# Mutating an antibody Fv against an MqsR family toxin

The target is a type II toxin-antitoxin system MqsR family toxin from an unclassified Variovorax.

Target sequence: MLRLGRISFKPDDSAMEKSKPRWSLSVVRALAVEGRWAVSHSALAGAARLGLDAAGLLRLVMALGSADFHRSMNRAADRRSWQDVYRTAGATGCVELKLSAQAELLIASCQACRP

Starting Fv, with heavy chain (HC) and light chain (LC) each numbered sequentially: VH: QVQLPESGPRLVKPSETLSLTCSVSGESVSNSNHFWTWIRQHPGKGLEWIGNILRGGRTYYSPSLKTRLTISIDTSKNQFYLRLNSATAADTAVYYCARFSYSDKGGILIRTGMDVWGQGTTVTVSS VL: DIVMTQSPLSLPVTPGEPASISCRSSQSDGEFVWPQGVDWYLQKPGQSPQLLIYLDSTRFSGVPDRFSGSGSGTYFTLKISRVEAEDVGVYYCMQLSRGLITFGQGTKVEIK

Backbone model:
């Protein structure tokens, strides 16, 4: 696309993505340890469908490693909506977690990984 | 193993500062896997959390006590402390220190709770 | 602020019989409190409290399997399948949320 013009342009019809996490897992774990975390209603429902109660979800978060990082996303128009996406092994298969740690740790999504 | 004896004056006069020491033995007070906790129990009543001190000196205090409360740590003496300013008779209680711990299970740190408690020390605030 | 409310506050038991204690956590407006899990502590007469159950249902090391815990949402239960004389004392639920710890009022378990 850009080979002819060397022209930079900014069309982006999708959410912005990053190849590294916005928050380090050390920050994520520290917030969790201090009890400074919350789970959205949808994440709690998704966790329940995977057989995870709140304690199980906490264990998954505490067990995350850098190799589990999938991507970082920003919903296109909202720079305050960054989320780090992790994919990790759960008891029933692959689990996808979306989280942010701007002030408190927020678990925004918990669901089975898509194929 | 790990022990957490409490010590300090057993009689405190009203308006003075209630000061207690928790001496940690069997591990380092600077262990980053644990919080150090103060709890009290008024005569005939239930447990009341006072506050925590974490690694790096960060503290969390009960909202009802926060304005009078200081918790601190001395790594060279392997101790942590409670100071409660402007004591009143309502501060008469048994005071406990405790370890809020995490255990390592297969390389994963898992919250355990307050797994070690001191024996408690009674402090009376009276003229 | 989280308030932990226990029921019953007094529980007379006959040895060999089951016992059940409940704990309900309050919610602040717009907040979730269930991710923290609930711990259970026993204070035997004249002793310091001791940890029984953490994170709703996990028994602490050395705790007999007659003790079990469960919880869902804001409601949590400690059960003793067959009460023994050594189980008398005051039971407390506890929650850690946003760096703050809150105990329930206690449930006194005693032989009738």
């Amino acid at each position: 696309m850009l080979r002819l013009g060397r022209i930079s342009f900014k069309p982006d019809d999708s959410a912005m993505e990053k190849s590294k996490p916005r928050w380090s897992l050390s920050v994520v774990r520290a917030l969790a340890v201090e009890g400074r975390w919350a789970v959205s209603h949808s994440a709690l429902a998704g966790a329940a469908r995977l057989g995870l109660d709140a304690a199980g979800l906490l264990r998954l978060v505490m067990a995350l490693g850098s190799a589990d990082f999938h991507r970082s996303m920003n919903r296109a128009a909202d720079r305050r909506s960054w989320q780090d996406v992790y994919r990790t092994a759960g008891a029933t298969g692959c689990v996808e977690l979306k989280l942010s740690a701007q002030a408190e740790l927020l678990i925004a999504s918990c669901q089975a990984c898509r194929p | 193993q790990v022990q957490l004896p409490e010590s300090g004056p057993r009689l405190v006069k009203p308006s003075e500062t209630l000061s207690l020491t928790c001496s940690v033995s069997g591990e380092s007070v600077s262990n980053s896997n644990h919080f150090w906790t103060w709890i009290r129990q008024h005569p005939g009543k239930g447990l009341e959390w006072i506050g925590n001190i974490l690694r790096g000196g960060r503290t969390y205090y009960s909202p009802s006590l926060k304005t009078r409360l200081t918790i601190s740590i001395d790594t060279s003496k392997n101790q942590f402390y409670l100071r409660l300013n402007s004591a009143t008779a309502a501060d008469t209680a048994v005071y406990y220190c405790a370890r809020f711990s995490y255990s390592d299970k297969g390389g994963i740190l898992i919250r355990t709770g307050m797994d070690v408690w001191g024996q408690g020390t009674t402090v009376t605030v009276s003229s | 602020d989280i308030v932990m409310t226990q029921s019953p506050l007094s529980l007379p038991v006959t040895p060999g019989e089951p016992a059940s204690i409940s704990c309900r956590s309050s919610q602040s407006d717009g907040e979730f409190v269930w991710p923290q899990g609930v711990d259970w502590y026993l204070q035997k007469p004249g002793q310091s409290p001791q940890l029984l159950i953490y994170l709703d249902s996990t028994r602490f090391s050395g705790v007999p399997d007659r003790f079990s815990g469960s919880g869902s949402g804001t409601y949590f239960t400690l059960k003793i399948s067959r009460v023994e004389a050594e189980d008398v004392g005051v039971y407390y639920c506890m929650q850690l949320s946003r760096g703050l710890i809150t105990f329930g009022q206690g449930t006194k378990v005693e032989i009738k």

All structures and binding effects here are computational predictions, not experimental measurements.

## Step 1. HC L54T and LC G99T

HC L54 packs against target E34, and LC G99 forms a backbone hydrogen bond with the same glutamate. What happens when both become threonine?

Prediction: The variant ranks worse, so the starting design remains the template, the best design so far. No reliable pose emerges. Threonine may cover E34 less well than leucine or crowd the glycine's position, but neither mutation is tested alone.

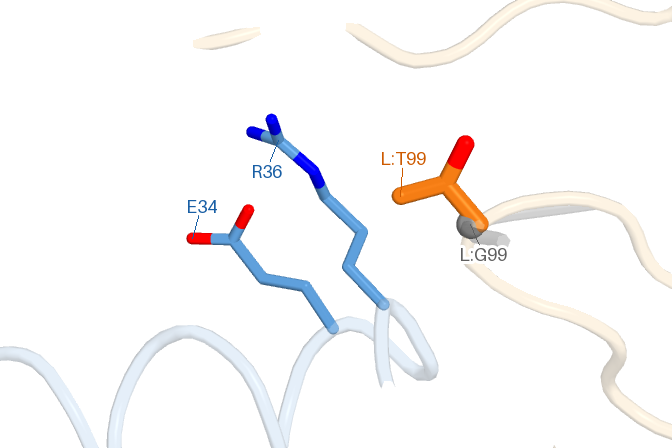
LC G99T near target E34 and R36, with the variant superposed on the template's pose (old side chain gray, new orange, target residues blue). These views use one predicted model apiece and draw its polar contacts as dashes; a bond that most other predictions lack is treated as absent in the text.

## Step 2. HC Y102A and LC G99R

HC Y102 rests on target V33 and hydrogen-bonds to its backbone, while LC G99 bonds to the backbone of target E34. How do alanine and arginine fare?

Prediction: The pair is computed to be unfavorable and is dropped. The binder's placement is again uncertain, so any explanation is tentative: alanine removes a ring from V33, and arginine may be too bulky.

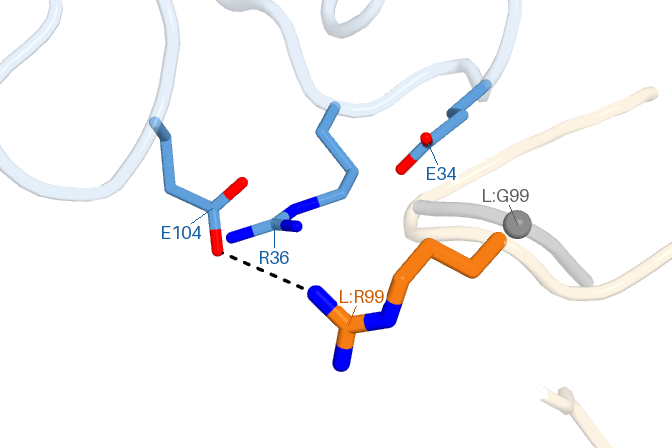
LC G99R with target E34, R36 and E104.

## Step 3. LC F32P

LC F32, in CDR-L1, lies across target A38, V39 and S40. What does proline do here?

Prediction: Predicted affinity increases greatly, and this becomes the template. LC P32 packs on target A38 and L106, while neighboring LC E31 now lies against target S40 and H41 and hydrogen-bonds to the H41 backbone. The small, rigid proline probably reshapes the loop, letting its neighbor reach the target.

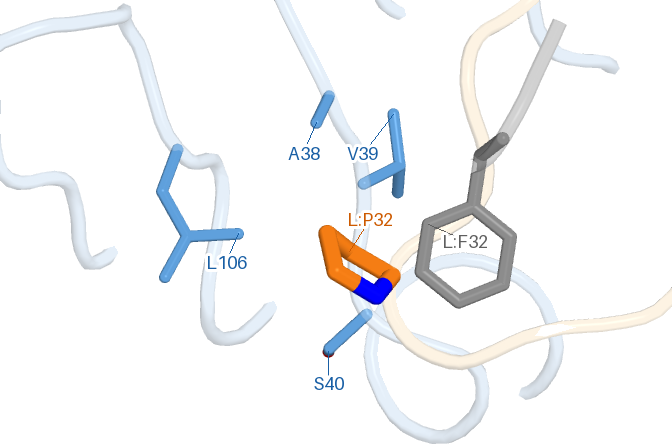
LC F32P with target A38, V39, S40 and L106, the earlier binder superposed on the new pose.

## Step 4. LC P35V and LC G37P

LC P35 touches target W37, V39 and A54, whereas LC G37 has no stable contact. What follows from valine at 35 and proline at 37?

Prediction: The modelled interface improves, and both mutations are kept. LC V35 retains only A54, but LC P37 packs on target W37 and A55. LC Q36 gains hydrogen bonding to W37 and LC W34 meets target R36, although LC V33 leaves target L44. Moving the proline may settle the loop around the target's tryptophan.

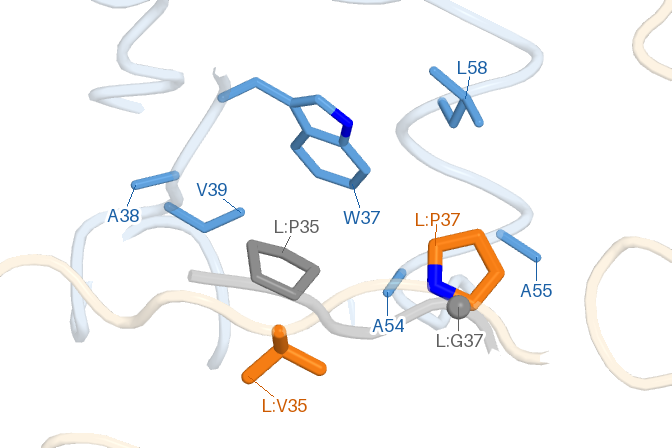
LC P35V and G37P with target W37, V39, A54 and A55.

## Step 5. LC E31K and LC P32E

LC E31 packs on target S40 and H41, hydrogen-bonding to the histidine's backbone and side chain. LC P32 sits on target A38 and L106. How do lysine and glutamate compare?

Prediction: The variant comes out far behind and is discarded. LC K31 only grazes S40 and H41, LC E32 keeps just L106, and LC P37 loses target W37. Lysine cannot accept hydrogen bonds as glutamate does, and losing the proline may loosen the loop.

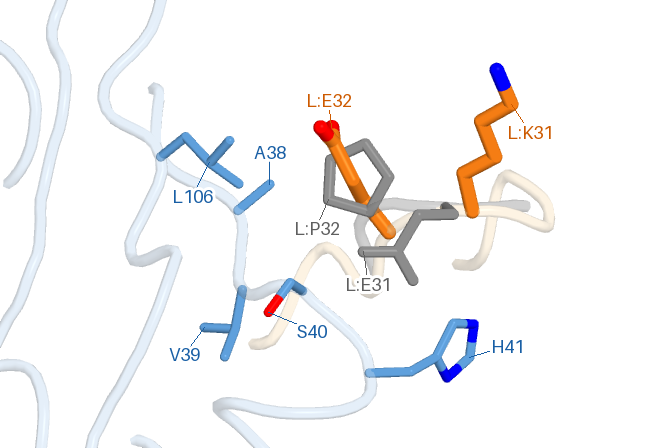
LC E31K and P32E with target A38, S40, H41 and L106.

## Step 6. HC Y60L and LC G30T

HC Y60 packs against and hydrogen-bonds to target E34, while LC G30 merely brushes target H41. What is the effect of leucine and threonine?

Prediction: The modelled interface deteriorates sharply, so the template stands. HC L60 scarcely reaches E34, HC F35 also loses that residue, and LC T30 stays marginal at H41. The missing tyrosine ring and hydroxyl are the likelier cause.

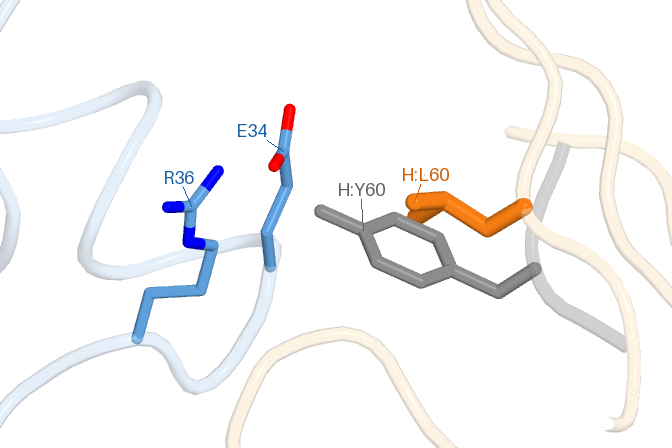
HC Y60L with target E34 and R36.

## Step 7. HC Y102H and LC T58D

HC Y102 contacts target V33 through packing and a hydrogen bond to its backbone. LC T58, in CDR-L2, skims target R59. What do histidine and aspartate bring?

Prediction: This pair ranks better and joins the template. LC D58 forms a salt bridge with R59, and HC H102 stays on V33 without the hydrogen bond. HC Y60 adds a hydrogen bond to target R36, while LC P37 loses target W37. The new charge pair plausibly outweighs the losses, though its share is not isolated.

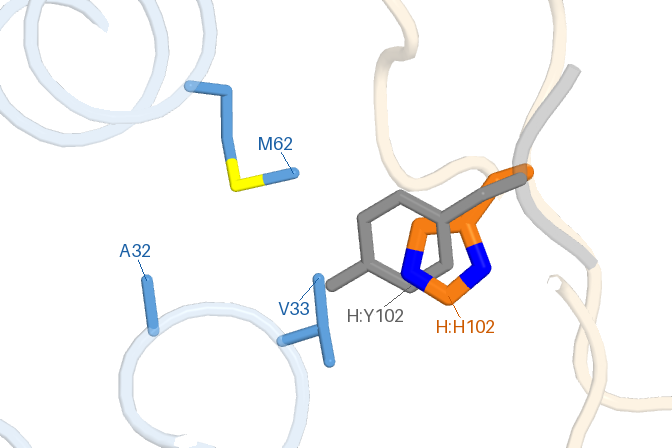
HC Y102H with target A32, V33 and M62.

## Step 8. HC Y60R and LC L96A

HC Y60 packs on target E34 and hydrogen-bonds to it and target R36. LC L96 covers target E34 and G35. How does the design respond to arginine and alanine?

Prediction: Predicted affinity decreases steeply, and neither mutation is retained. The complex has no dependable pose. Arginine could in principle pair with E34, but it may repel R36, while alanine strips away nonpolar packing.

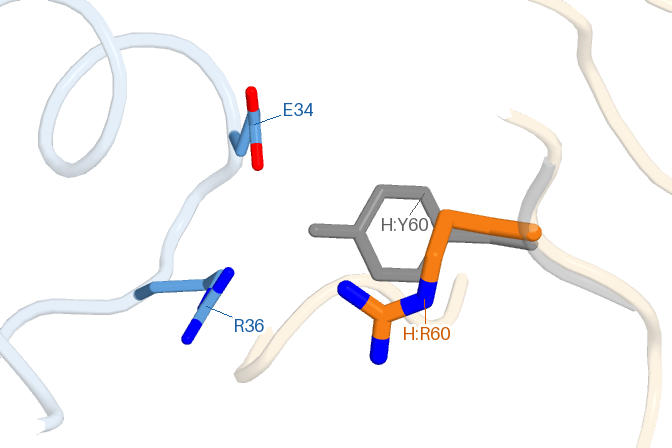
HC Y60R near target E34 and R36, with the variant superposed on the template's pose.

## Step 9. HC H34S, HC I108S and HC T112I

HC I108, in CDR-H3, packs on target M62 and A63. HC H34 and T112 make no lasting target contact. What comes of mutating all three?

Prediction: The variant comes out ahead and becomes the template. HC S108 keeps A63, while HC S34 and I112 remain out of contact. HC L109 now packs on target R29 and V33 and forms a backbone hydrogen bond with M62, though LC W34 leaves target R36. CDR-H3 appears to reseat itself, but no single mutation can be credited.

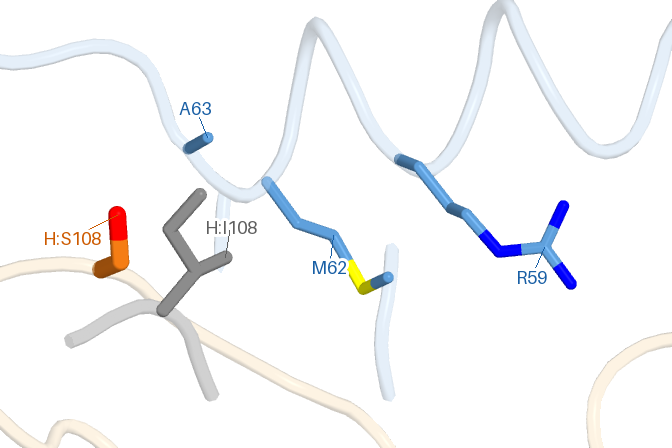
HC I108S with target R59, M62 and A63.

## Step 10. HC Y60H and LC L96N

HC Y60 hydrogen-bonds to target E34, and both it and LC L96 pack there, the leucine also touching target G35. What do histidine and asparagine change?

Prediction: The pair is computed to be unfavorable and is set aside. Both new side chains barely meet the target, although LC D29 gains a backbone hydrogen bond to target H41. Histidine probably lacks tyrosine's reach, and asparagine lacks leucine's nonpolar surface.

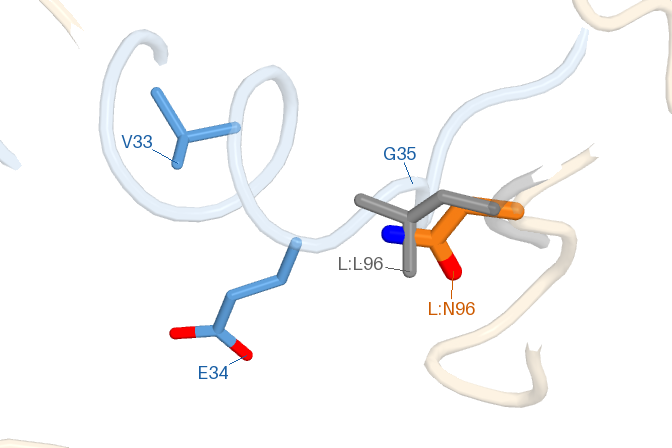
LC L96N with target V33, E34 and G35.

## Step 11. HC R111K, LC S57E and LC D58M

HC R111 lies on target V33 and M62. Target R59 has a hydrogen bond with LC S57 and a salt bridge with LC D58. What if the acid moves to 57, methionine takes 58, and lysine takes HC 111?

Prediction: The design ranks far worse, leaving the template unchanged. LC E57 pairs with R59 but sits near the like-charged target D53, while LC M58 and HC K111 barely make contact. Backbone hydrogen bonds from HC L109 to M62 and LC L55 to R59 vanish. Charge repulsion and lost packing may both contribute.

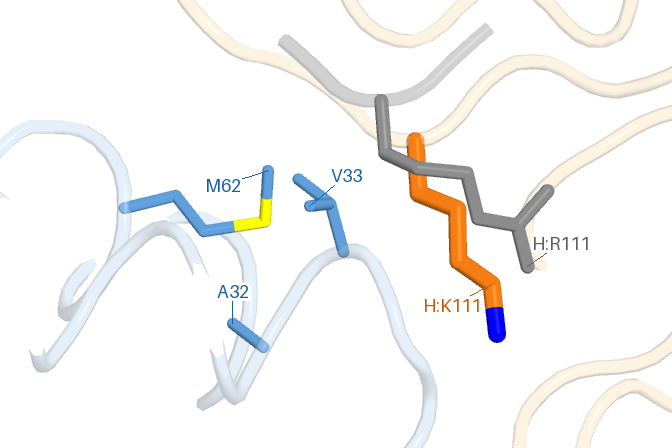
HC R111K with target A32, V33 and M62.

## Step 12. HC L109A and LC S97N

HC L109 packs on target R29, V33 and M62, with a backbone hydrogen bond to M62. LC S97 hardly touches target G35. How do alanine and asparagine perform?

Prediction: Predicted affinity is about the same, and the template stays. HC A109 keeps only packing on M62, and LC N97 remains peripheral. HC S108 and R111 also lose packing, while LC W34 and P37 pick up target R36 and A55. These gains may compensate, but the contacts do not clearly explain the tolerance.

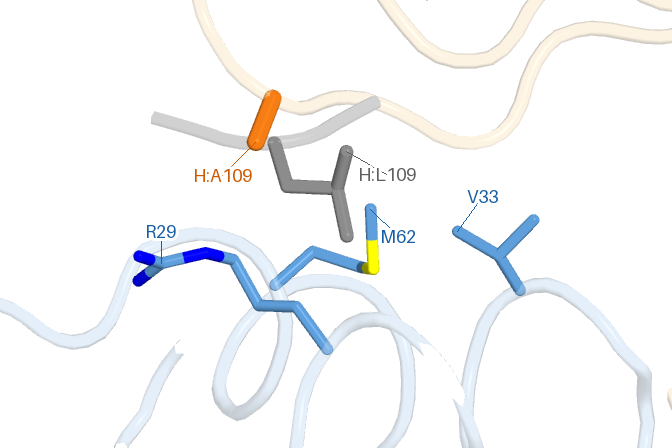
HC L109A with target R29, V33 and M62.

## Step 13. HC G107D, LC D58N and LC G99I

HC G107 and LC G99 use their backbones to hydrogen-bond with target R29 and E34, respectively. LC D58 pairs with target R59. What results from aspartate at 107, asparagine at 58 and isoleucine at 99?

Prediction: The modelled interface deteriorates greatly, and the mutations are dropped. The backbone bonds survive, but neutral LC N58 loses the salt bridge. LC I99 packs on E34 while HC L54 and Y60 lose it, suggesting that the added bulk displaces them.

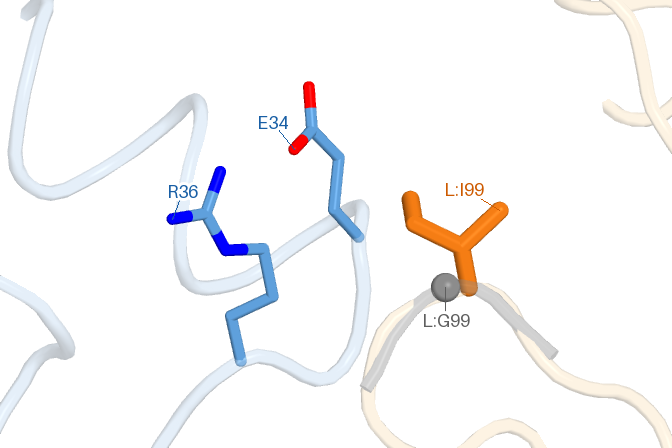
LC G99I with target E34 and R36.

## Step 14. HC R58H and HC L109Y

HC R58 forms a salt bridge with target E34 but lies near the positive target R36. HC L109 covers target R29, V33 and M62. Where do histidine and tyrosine leave the design?

Prediction: It ranks about level with the template, which is retained. HC H58 has no stable contact, and HC Y109 keeps the packing but not the backbone bond to M62. Relief from R36 repulsion may offset the lost salt bridge.

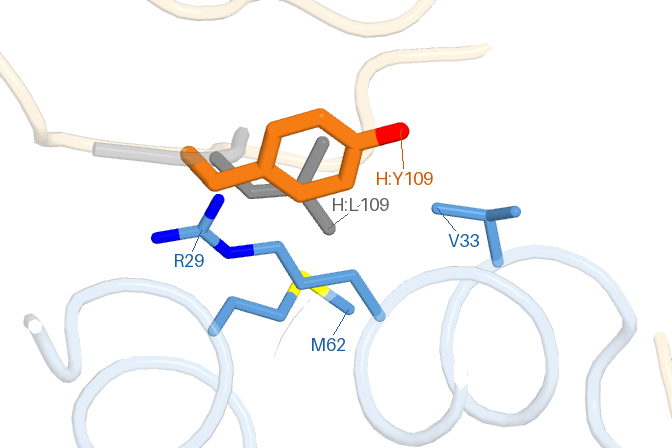
HC L109Y with target R29, V33 and M62.

## Step 15. HC R111N, LC E31D and LC G99H

HC R111 packs on target V33 and M62, LC E31 engages target S40 and H41, and LC G99 bonds to the target E34 backbone. What happens with asparagine, aspartate and histidine, respectively?

Prediction: Predicted affinity decreases markedly, so none is adopted. HC N111 loses M62. LC D31 still bonds to the H41 backbone but loses S40 and the bond to the histidine side chain, while LC H99 keeps its backbone bond. Shorter reach at 111 and 31 may be responsible, as may bulk at 99.

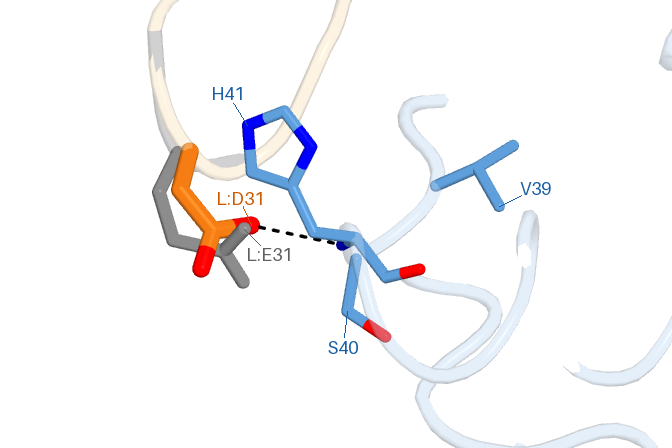
LC E31D with target V39, S40 and H41.

## Step 16. HC S30T, HC R58K and LC W34S

HC S30 has no steady contact, HC R58 pairs with target E34 near target R36, and LC W34 packs on target W37, A38 and E104. How do threonine, lysine and serine fare in their places?

Prediction: The change is computed to be roughly neutral and is not carried forward. HC T30 stays uninvolved, and HC K58 preserves both the salt bridge and the like-charge neighbor. LC S34 only brushes A38, but new contacts from LC P37 to W37 and LC D29 to target H41 may compensate.

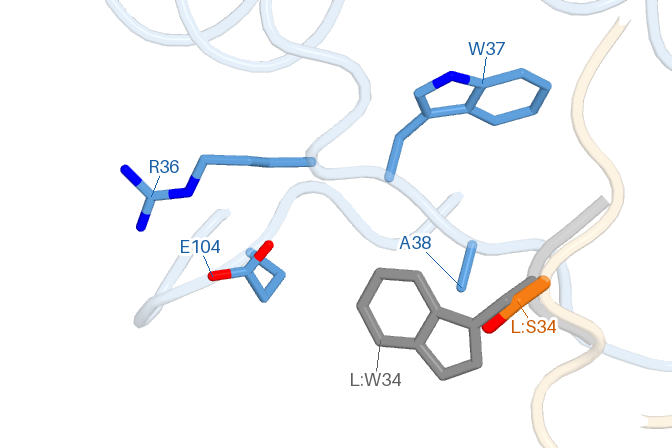
LC W34S with target R36, W37, A38 and E104.

## The best design

The template from step 9 is best overall, ranking far better than the start, with a confidently predicted interface. It carries HC H34S, Y102H, I108S and T112I, plus LC F32P, P35V, G37P and T58D.

Final sequence: VH: QVQLPESGPRLVKPSETLSLTCSVSGESVSNSNSFWTWIRQHPGKGLEWIGNILRGGRTYYSPSLKTRLTISIDTSKNQFYLRLNSATAADTAVYYCARFSHSDKGGSLIRIGMDVWGQGTTVTVSS VL: DIVMTQSPLSLPVTPGEPASISCRSSQSDGEPVWVQPVDWYLQKPGQSPQLLIYLDSDRFSGVPDRFSGSGSGTYFTLKISRVEAEDVGVYYCMQLSRGLITFGQGTKVEIK

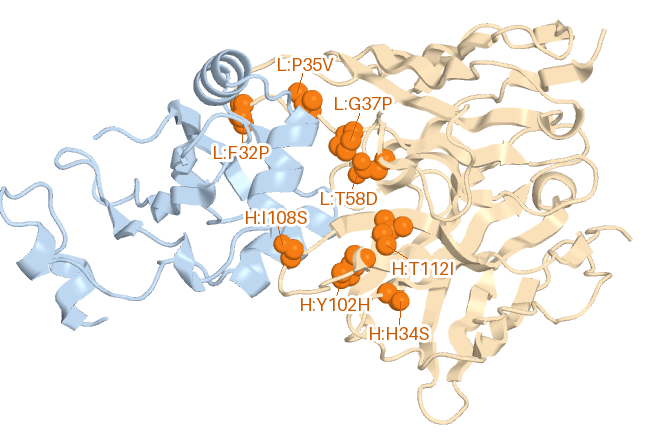
The final complex, with the target pale blue, the binder pale orange and mutated side chains as orange spheres.

## What this target wants from a binder

Most mutations are tested in combination, so individual preferences are inferences.

Around target V33, E34 and G35, the predictions favor tyrosine at HC 60, leucines at HC 54 and LC 96, and glycine at LC 99 for a close backbone approach. A ring at HC 102 and arginine at HC 111 cover V33, the arginine also reaching target M62.

Along target W37 to H41, they favor a CDR-L1 shaped by prolines at LC 32 and 37, with valine at 35, hydrogen-bonding glutamine at 36 and a long acidic side chain at 31. Target R59 is best matched by aspartate at LC 58.

HC 58, HC 109 and LC 34 appear tolerant of the substitutions tried. The predictions argue against enlarging LC G99, replacing HC Y60 or R111, shortening or reversing the charge of LC E31, neutralizing LC D58, and adding an acid at LC 57 beside target D53.